Student: The target is an Arm DNA-binding domain-containing protein from Flavobacteriales, possibly just one domain of it. Its site combines hydrophobic helix and strand surfaces with polar, positively charged surroundings.

Target sequence: MEIHKLNLLFIISRSRTNKQGLAPINCRLTYKEQRKQFATGLFIKPIHWQNSEQRAHPPNEENNFINTQVSLIQKALFTFYSSKIRNKI

Starting antibody Fv: VH: QVQLVQSGAEVKKPGASVKVSCKASGYEDDVDFVHWVRQAPGQGLEWMGTIFLIIGQKNYAQKFQGRVSMTRDTSTSTVYMELSSLRYEDTAVYYCARVEYGDGDNDDDDDTSIFEYWGQGTLVTVSS VL: QSVLTQPASVSGSPGQSITISCTGTSSAVEFIGEVSWYQQHPGKAPKLMIYEFSNRPSGVSSRFSGSKSGNTASLTISGLQAEDEADYYCFSTLKNGIYVFGGGTKLTVL

The predicted pose of the binder on its target:
Amino acid sequence: MEIHKLNLLFIISRSRTNKQGLAPINCRLTYKEQRKQFATGLFIKPIHWQNSEQRAHPPNEENNFINTQVSLIQKALFTFYSSKIRNKI
Amino acid sequence: QVQLVQSGAEVKKPGASVKVSCKASGYEDDVDFVHWVRQAPGQGLEWMGTIFLIIGQKNYAQKFQGRVSMTRDTSTSTVYMELSSLRYEDTAVYYCARVEYGDGDNDDDDDTSIFEYWGQGTLVTVSS
Amino acid sequence: QSVLTQPASVSGSPGQSITISCTGTSSAVEFIGEVSWYQQHPGKAPKLMIYEFSNRPSGVSSRFSGSKSGNTASLTISGLQAEDEADYYCFSTLKNGIYVFGGGTKLTVL
Repeated sequence: MEIHKLNLLFIISRSRTNKQGLAPINCRLTYKEQRKQFATGLFIKPIHWQNSEQRAHPPNEENNFINTQVSLIQKALFTFYSSKIRNKI
Repeated sequence: QVQLVQSGAEVKKPGASVKVSCKASGYEDDVDFVHWVRQAPGQGLEWMGTIFLIIGQKNYAQKFQGRVSMTRDTSTSTVYMELSSLRYEDTAVYYCARVEYGDGDNDDDDDTSIFEYWGQGTLVTVSS
Repeated sequence: QSVLTQPASVSGSPGQSITISCTGTSSAVEFIGEVSWYQQHPGKAPKLMIYEFSNRPSGVSSRFSGSKSGNTASLTISGLQAEDEADYYCFSTLKNGIYVFGGGTKLTVL
């Protein structure tokens, strides 16, 4: 049985940091050796992003919102790709 | 090529509601965003809200909070925008716009490939 | 008045270059996120010309370029042609999940 694993990586586009010091968060999605990257619509100060943990820190209202959205994206994508285990057309 | 087909023009009375549909042909990738945008006669573009399809997250402009509802039907690849308590100033063409992402290069962290498709627009006239 | 300020109109002659600005107002905007530019001809849906400040979607002419400096994004159209006569809108994030259009700029090609 060939195992297809969904891998997600949230990436801070530091080169696109705006005047307020906020950079966009993109999500890289890898499935069946194909890769897609989409904008999450979220922005963060790069110093707040813990790349190894894939989460925002320290806890505060804005960072908690970002972590909630990141968790929702992860859960939804893993659920969606579990339902796609069947053959693609 | 993706096409977005919106429901037909509507004439409504003040106080009524309208529900505009936006159907995408055939594609099942749910990382897309759908924006709803309106344009009153002779006026500029006005962002109403967005639905992030994969998580169902909806964000509305404050002006419409409490009067607008955006939903999706995954089985038909259709999104809906419903605007209630209609006023004369809600007369406008209503557009849906779908933001889709293509495959990227594995070696470039900033590599996003965007395709954006717009519906043909739906005229909603609020008239007594 | 939009929180993203654009000039109401600009004009140029065929073959010239023109630039349309989009600036966040200091009194209303928490931040300007990534800026997109849309072209709209009368009676038509808008068309995305630039996203993420300077990226062109496939099929958009290289005569269209975008840039940013400080709190201002700019759309530049080089080699101006009659078909470029249209309304142009900038579009950006005010905060996470909330977006806004600029007021629009009418481009006239003389």

Tutor: All structures and binding effects here are computed, not measured. Numbering runs sequentially along each chain. Binder residues are marked heavy or light; the others are the target's.

Student: The first round is heavy Gly104Tyr/light Gly33Lys. The heavy glycine, in CDR-H3, forms a backbone-to-backbone hydrogen bond with Arg35; the light one, in CDR-L1, grazes Phe43. What happens to binding?

Tutor: Predicted binding falls sharply, with no reliable placement on the target. Large side chains may not fit where these glycines sit.

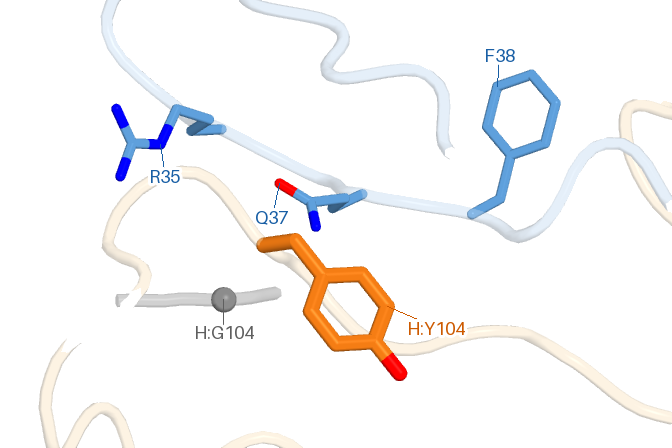
Heavy Gly104Tyr overlaid on the earlier pose, with the old residue gray, the new orange, and target Arg35, Gln37 and Phe38 blue. The close-ups each come from a single predicted structure, whose polar contacts are dashed; the text follows the consensus of the predictions, so the two can differ.

Student: Heavy Phe52, in CDR-H2, rests against Phe38 and Ile73, light Glu34 meets Arg16 and Pro24, and heavy Asp105 has no steady partner. True or false: heavy Phe52Trp/heavy Asp105Thr/light Glu34Gln weakens binding.

Tutor: True, it is predicted to be much weaker, so the starting design stays. No dependable structure emerges; crowding by tryptophan or lost charge near Arg16 could contribute.

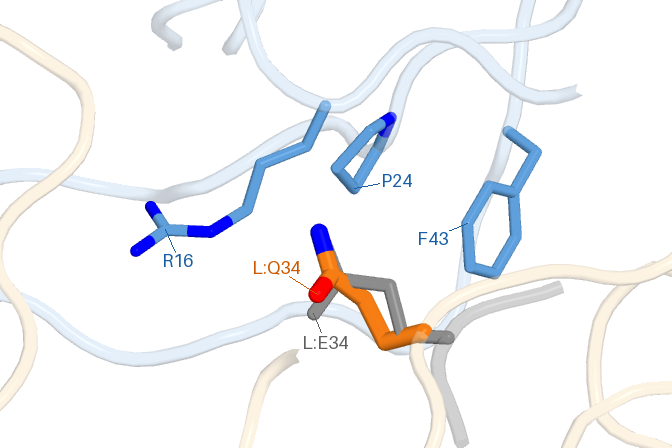
Light Glu34Gln with target Arg16, Pro24 and Phe43.

Student: Does heavy Ile54Leu/heavy Gly102Ser/light Glu34Asp stick better? The CDR-H2 isoleucine touches helix residues Ala76, Leu77 and Phe80, the glycine brushes Lys36, and the glutamate meets Arg16 and Pro24.

Tutor: Yes, predicted binding improves, making this the best design so far. Leucine contacts Ile73, Ala76 and Leu77, serine still brushes Lys36, and aspartate forms a salt bridge with Arg16. The shorter acid may position its charge better, though no mutation is isolated.

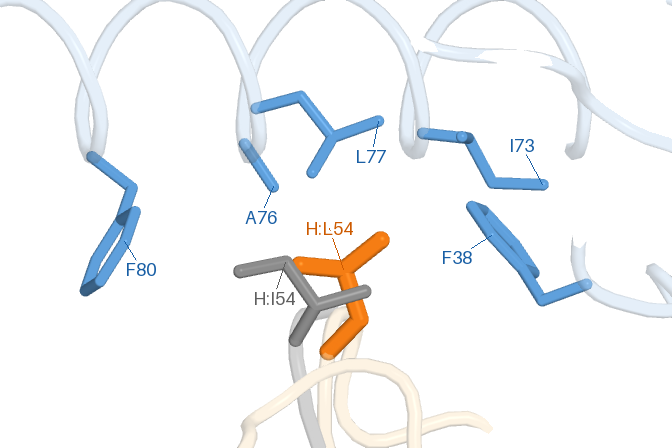
Heavy Ile54Leu with target Ile73, Ala76, Leu77 and Phe80.

Student: Heavy Leu54 now lies on that helix, and light Glu30 grazes Gln20. Heavy Asp109 touches Ile11, salt-bridges Arg28 and hydrogen-bonds Gln37 through its backbone. Would heavy Leu54Phe/heavy Asp109Asn/light Glu30Gln make the complex more or less stable?

Tutor: Far less stable in the prediction, with no trustworthy arrangement. Asparagine cannot keep the salt bridge, and phenylalanine may crowd the helix.

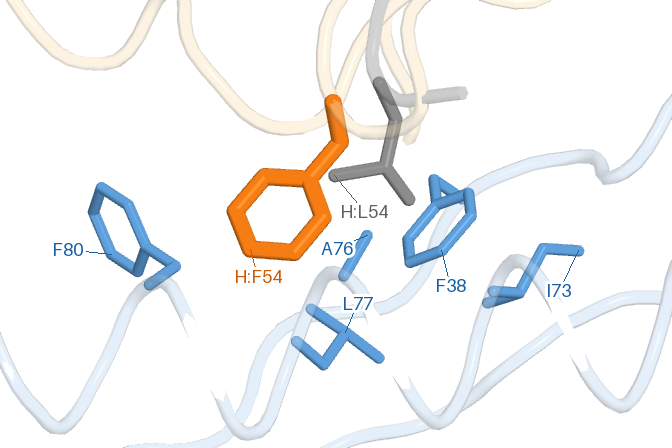
Heavy Leu54Phe with target Phe38, Ile73, Ala76 and Leu77.

Student: In CDR-H3, heavy Asp110 hydrogen-bonds Ser13 and Ser15, while the backbone of heavy Asp111 bonds to Gln37. Would heavy Asp110Glu/heavy Asp111Pro bind less well than the best design so far?

Tutor: Yes, less well, as modelled. Glutamate only skims Gln37, proline finds no steady partner, and heavy Asp109 loses its salt bridge. Proline's rigidity may distort the loop.

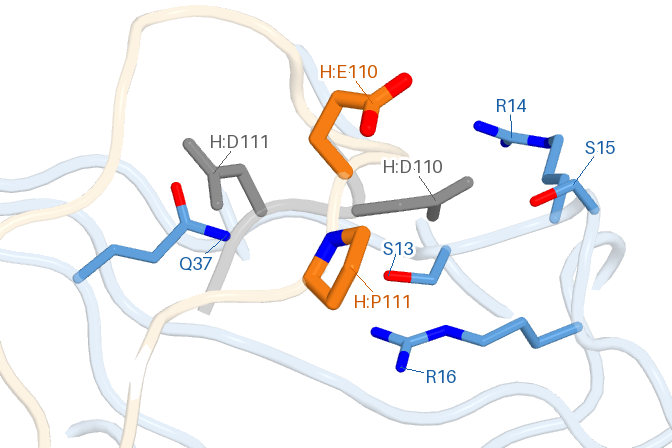
Heavy Asp110Glu/heavy Asp111Pro with target Ser13, Ser15 and Gln37.

Student: Is heavy Ile55Leu/heavy Asp109Gly/light Ile32Val a stronger binder? Heavy Ile55 sits against Leu72 and Ile73, the aspartate pairs with Arg28, and the backbone of light Ile32 bonds to Asn18.

Tutor: No, it is computed to be far weaker, and its position is uncertain. Glycine removes a charge and may loosen the loop, but either other mutation could matter.

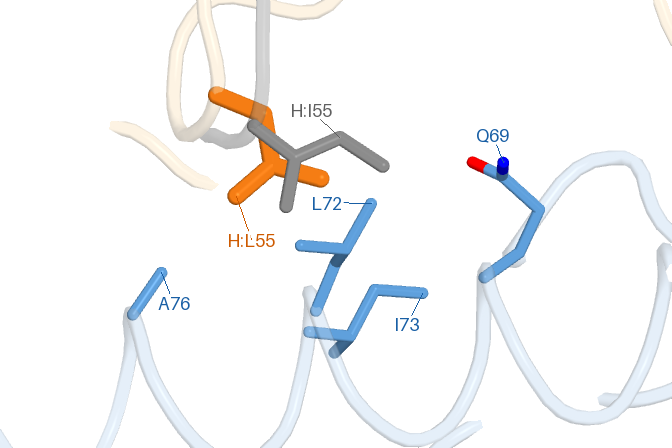
Heavy Ile55Leu with target Gln69, Leu72 and Ile73.

Student: Take heavy Asp30Phe/heavy Leu54Trp/light Glu30Asn. The aspartate has no lasting contact, the leucine covers Ile73, Ala76 and Leu77, and the glutamate grazes Gln20. How does binding respond?

Tutor: Predicted binding drops steeply, leaving no credible complex. Tryptophan, like phenylalanine earlier, may be too bulky against the helix.

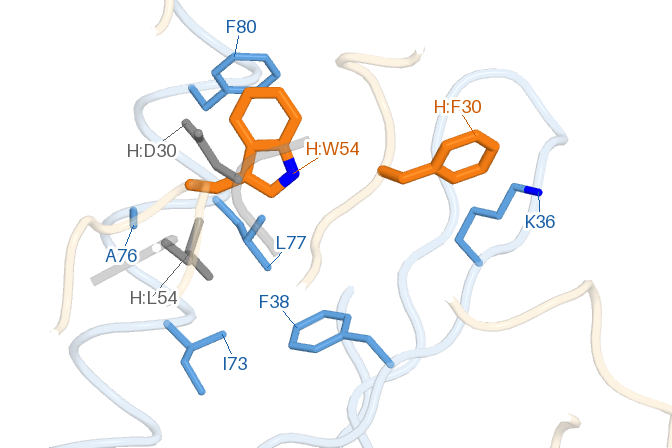
Heavy Leu54Trp/heavy Asp30Phe with target Lys36, Phe38, Leu77 and Phe80.

Student: Heavy Thr112 lies against Gln37 and Phe38, heavy Asn106 skims Arg35, and light Gly97, in CDR-L3, skims Gly41. True or false: heavy Asn106Val/heavy Thr112Gln/light Gly97Ser weakens binding.

Tutor: True, by prediction. Serine gains hydrogen bonds to Gly41 and valine still skims Arg35, but glutamine hardly reaches threonine's partners. CDR-H3 also loses bonds to Ser15 and Gln37, which may outweigh the gain.

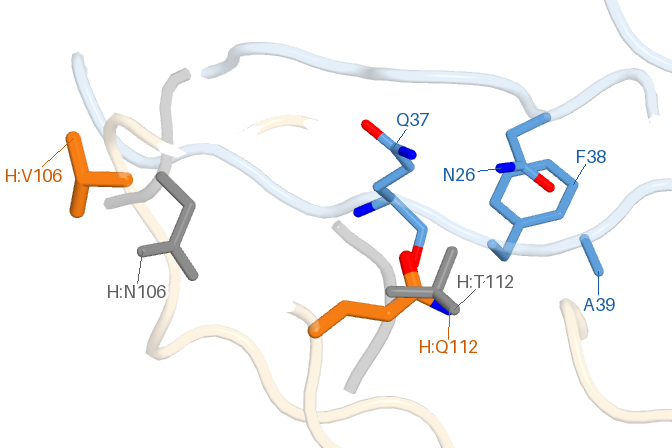
Heavy Thr112Gln/heavy Asn106Val with target Asn26, Gln37, Phe38 and Ala39.

Student: Does heavy Gln57Arg/heavy Asp110Glu/heavy Ser113Arg stick better? The CDR-H2 glutamine hydrogen-bonds Gln69, the aspartate bonds to Ser13 and Ser15, and the serine lacks a steady partner.

Tutor: Yes, predicted binding improves greatly, and this becomes the best design so far. Heavy Arg57 keeps Gln69 and adds a hydrogen bond to the Thr40 backbone. Glutamate touches Ser13 and bonds to Ser15 and Gln37, while heavy Arg113 stays unengaged. The reach of heavy Arg57 may help, and the glutamate's effect may depend on its neighbours.

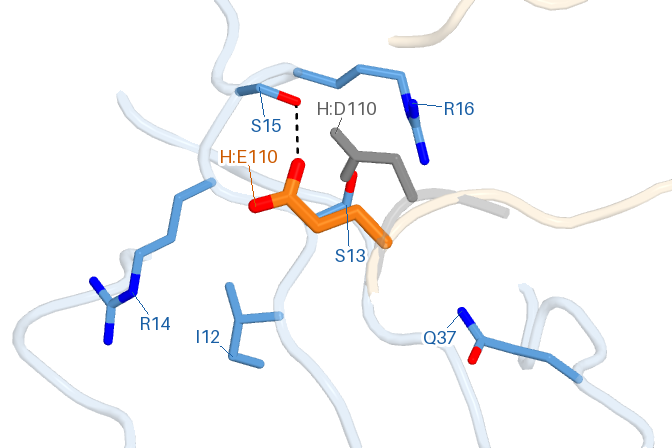
Heavy Asp110Glu with target Ser13, Ser15 and Gln37.

Student: Heavy Val31, in CDR-H1, touches Phe38; light Thr93, in CDR-L3, currently has no stable contact. With heavy Val31Leu/light Thr93Leu, is the complex more or less stable?

Tutor: More stable, as computed, so both carry forward. The heavy leucine reaches Leu29 and Phe38, and the light one meets Phe43. The binder shifts, bringing heavy Leu54 onto Phe38 as heavy Tyr101 disengages. The longer hydrophobic side chains probably cover these patches better.

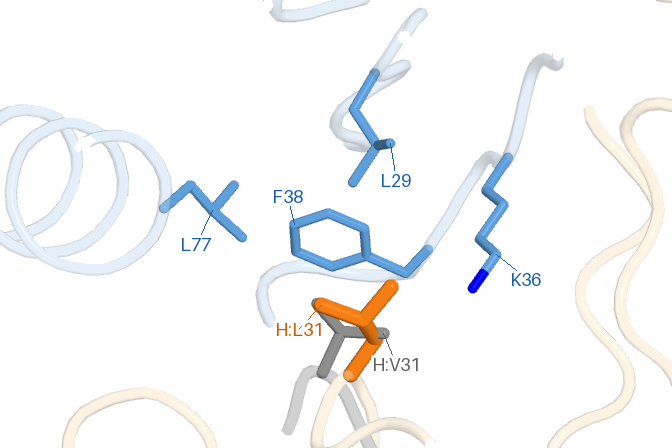
Heavy Val31Leu with target Leu29 and Phe38.

Student: Would heavy Ile55Leu/light Phe31Leu bind less well? The isoleucine contacts Leu72 and Ile73, while the CDR-L1 phenylalanine now holds nothing steadily.

Tutor: Yes, far less well in the prediction. The heavy leucine keeps those partners and the light one grazes Gln20, but heavy Arg57 stops nestling against Leu42 and Gln69. Altered branching nearby might disturb it.

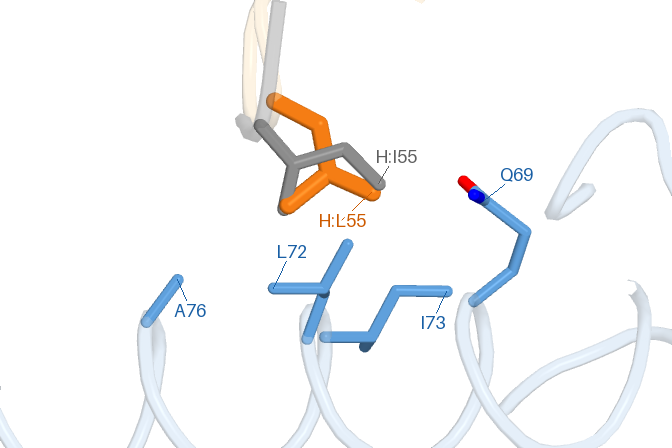
Heavy Ile55Leu with target Gln69, Leu72, Ile73 and Ala76.

Student: Is heavy Tyr101His/light Pro57Phe stronger than the best design so far? Neither original residue, in CDR-H3 and CDR-L2 respectively, consistently touches the target.

Tutor: No, it is predicted to be weaker. The binder shifts and histidine meets Ala39, while phenylalanine stays unengaged. These contacts don't explain the loss.

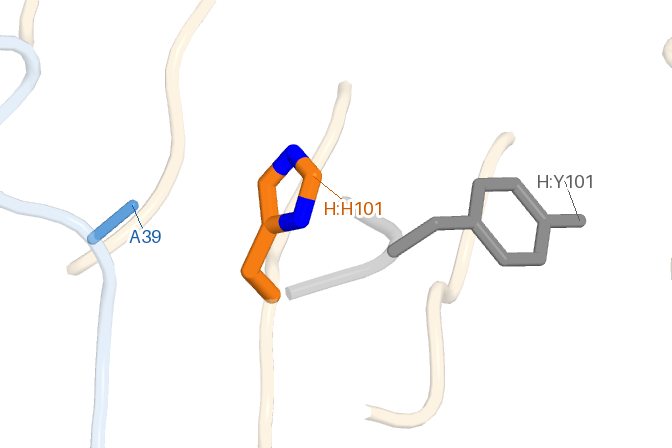
Heavy Tyr101His with target Ala39, the old binder overlaid on the new pose.

Student: Consider heavy Gly104Asn/heavy Asp105Ser/light Asp34Gly. The glycine brushes Gln37, the heavy aspartate brushes Ser13 and Ser15, and the light aspartate salt-bridges Arg16. What happens to binding?

Tutor: Computed binding decreases greatly. The binder moves, and none of the new residues holds a contact. Losing the Arg16 salt bridge is a plausible cause.

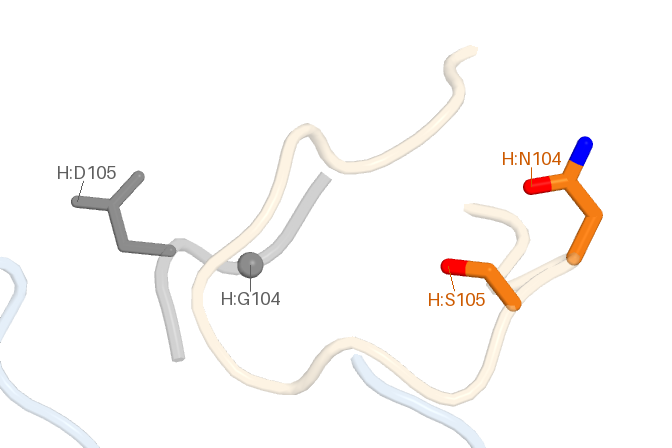
Heavy Asp105Ser/heavy Gly104Asn, the old binder overlaid on the new pose.

Student: Heavy Tyr101 and light Asn55, in CDR-L2, both lack steady partners. True or false: heavy Tyr101His/light Asn55Lys weakens binding.

Tutor: True, and the predicted loss is large. In a shifted complex, histidine skims Gln37, Phe38 and Ala39, and lysine engages nothing. Contacts offer no clear explanation.

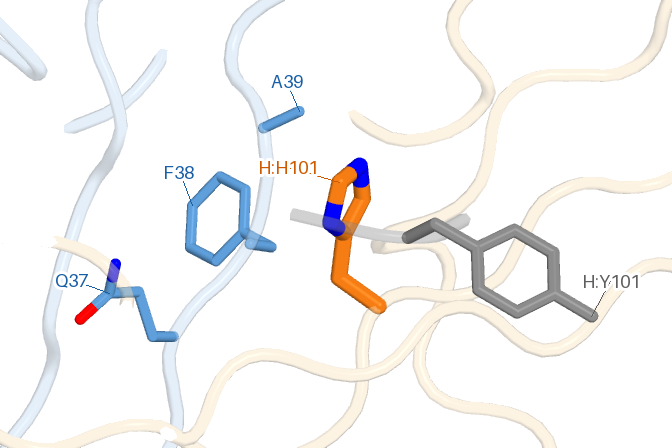
Heavy Tyr101His with target Gln37, Phe38 and Ala39, the old binder overlaid on the new pose.

Student: Does heavy Ile55Leu/heavy Arg57Phe/light Val29Glu stick better? The isoleucine touches Leu72 and Ile73, the arginine engages Thr40, Leu42 and Gln69, and the valine has no regular contact.

Tutor: No, predicted binding is much worse, without a convincing placement. Phenylalanine cannot supply arginine's side-chain hydrogen bonds, which probably contributes.

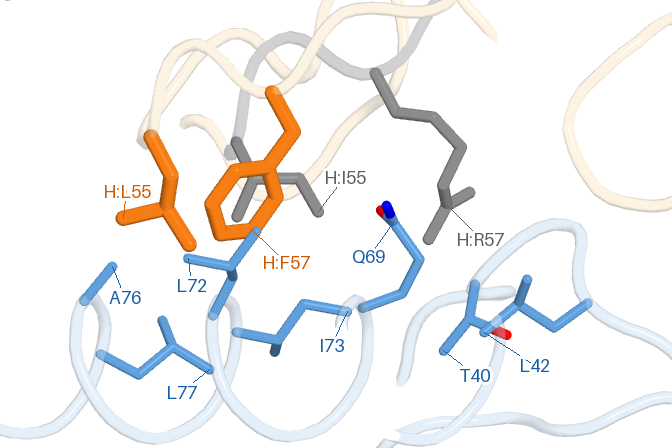
Heavy Arg57Phe/heavy Ile55Leu with target Thr40, Leu42, Gln69 and Leu72.

Student: Would heavy Glu28Thr/light Lys95Arg make the complex more or less stable? These CDR-H1 and CDR-L3 residues make no lasting target contact.

Tutor: Much less stable, as modelled. Neither replacement engages, though the binder shifts and heavy Tyr101 regains Phe38 and Ala39. That leaves the decline unexplained.

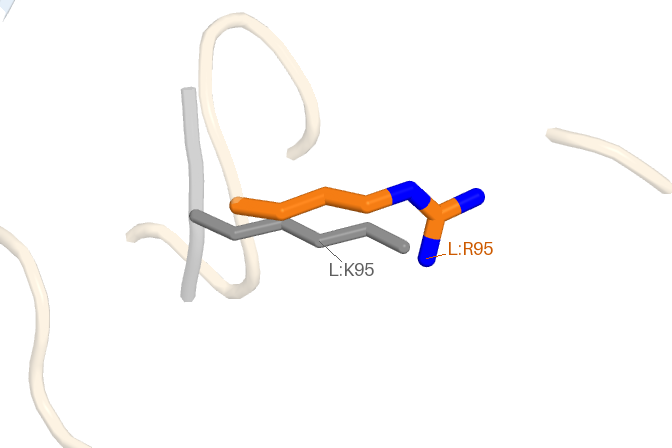
Light Lys95Arg, with no target residue close enough to draw.

Student: Heavy Phe33, in CDR-H1, lies over Thr40 and Gly41, while heavy Thr112 now lacks a steady partner. Would heavy Phe33Gln/heavy Thr112Ile bind less well?

Tutor: Yes, far less well by prediction, with no reliable structure. Flexible, polar glutamine may poorly replace a flat ring against that loop.

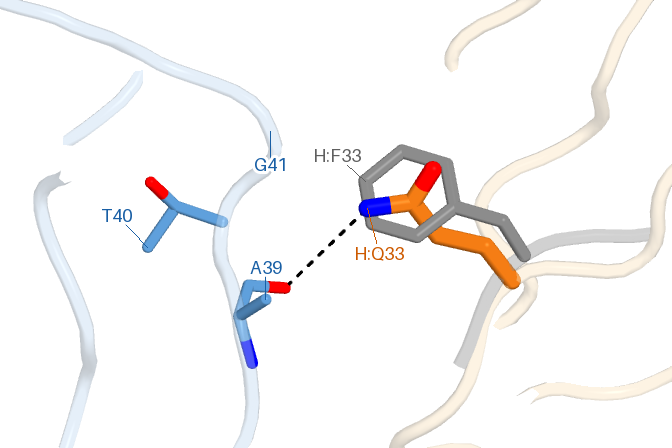
Heavy Phe33Gln with target Ala39, Thr40 and Gly41.

Student: Which design is best overall?

Tutor: The one carrying heavy Val31Leu/Ile54Leu/Gln57Arg/Gly102Ser/Asp110Glu/Ser113Arg and light Glu34Asp/Thr93Leu. It is predicted to bind far better than the start, with a confidently modelled interface.

Final sequence: VH: QVQLVQSGAEVKKPGASVKVSCKASGYEDDLDFVHWVRQAPGQGLEWMGTIFLLIGRKNYAQKFQGRVSMTRDTSTSTVYMELSSLRYEDTAVYYCARVEYSDGDNDDDEDTRIFEYWGQGTLVTVSS VL: QSVLTQPASVSGSPGQSITISCTGTSSAVEFIGDVSWYQQHPGKAPKLMIYEFSNRPSGVSSRFSGSKSGNTASLTISGLQAEDEADYYCFSLLKNGIYVFGGGTKLTVL

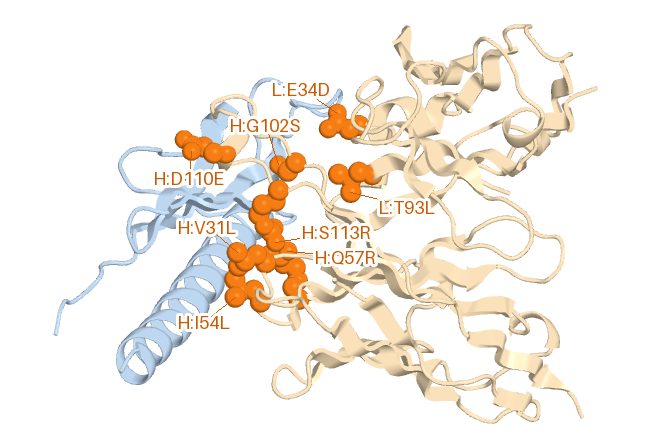
The final complex, target pale blue and binder pale orange, with side chains that differ from the start as orange spheres.

Student: What does this target want from a binder?

Tutor: The predictions favor a hydrophobic centre: heavy Leu31, Phe52, Leu54 and Ile55 together cover target Leu29, Phe38 and the helix from Leu72 to Leu77. Along the adjoining target loop, they favor the ring of heavy Phe33 over Thr40 and Gly41, light Leu93 against Phe43, and a long hydrogen-bond donor, heavy Arg57, linking Thr40 and Gln69.

Around that centre, acids meet the target's positive charges: heavy Asp29 with Lys36, heavy Asp107 with Arg28, heavy Asp111 with Arg35, and light Asp34 and light Glu52 with Arg16.

The predictions disfavor designs with aromatics at heavy 54, leucine at heavy 55, histidine at heavy 101, larger residues at heavy 104, proline at heavy 111, or no acid at heavy 109 or light 34. Because mutations always come in groups here, each individual preference remains an inference.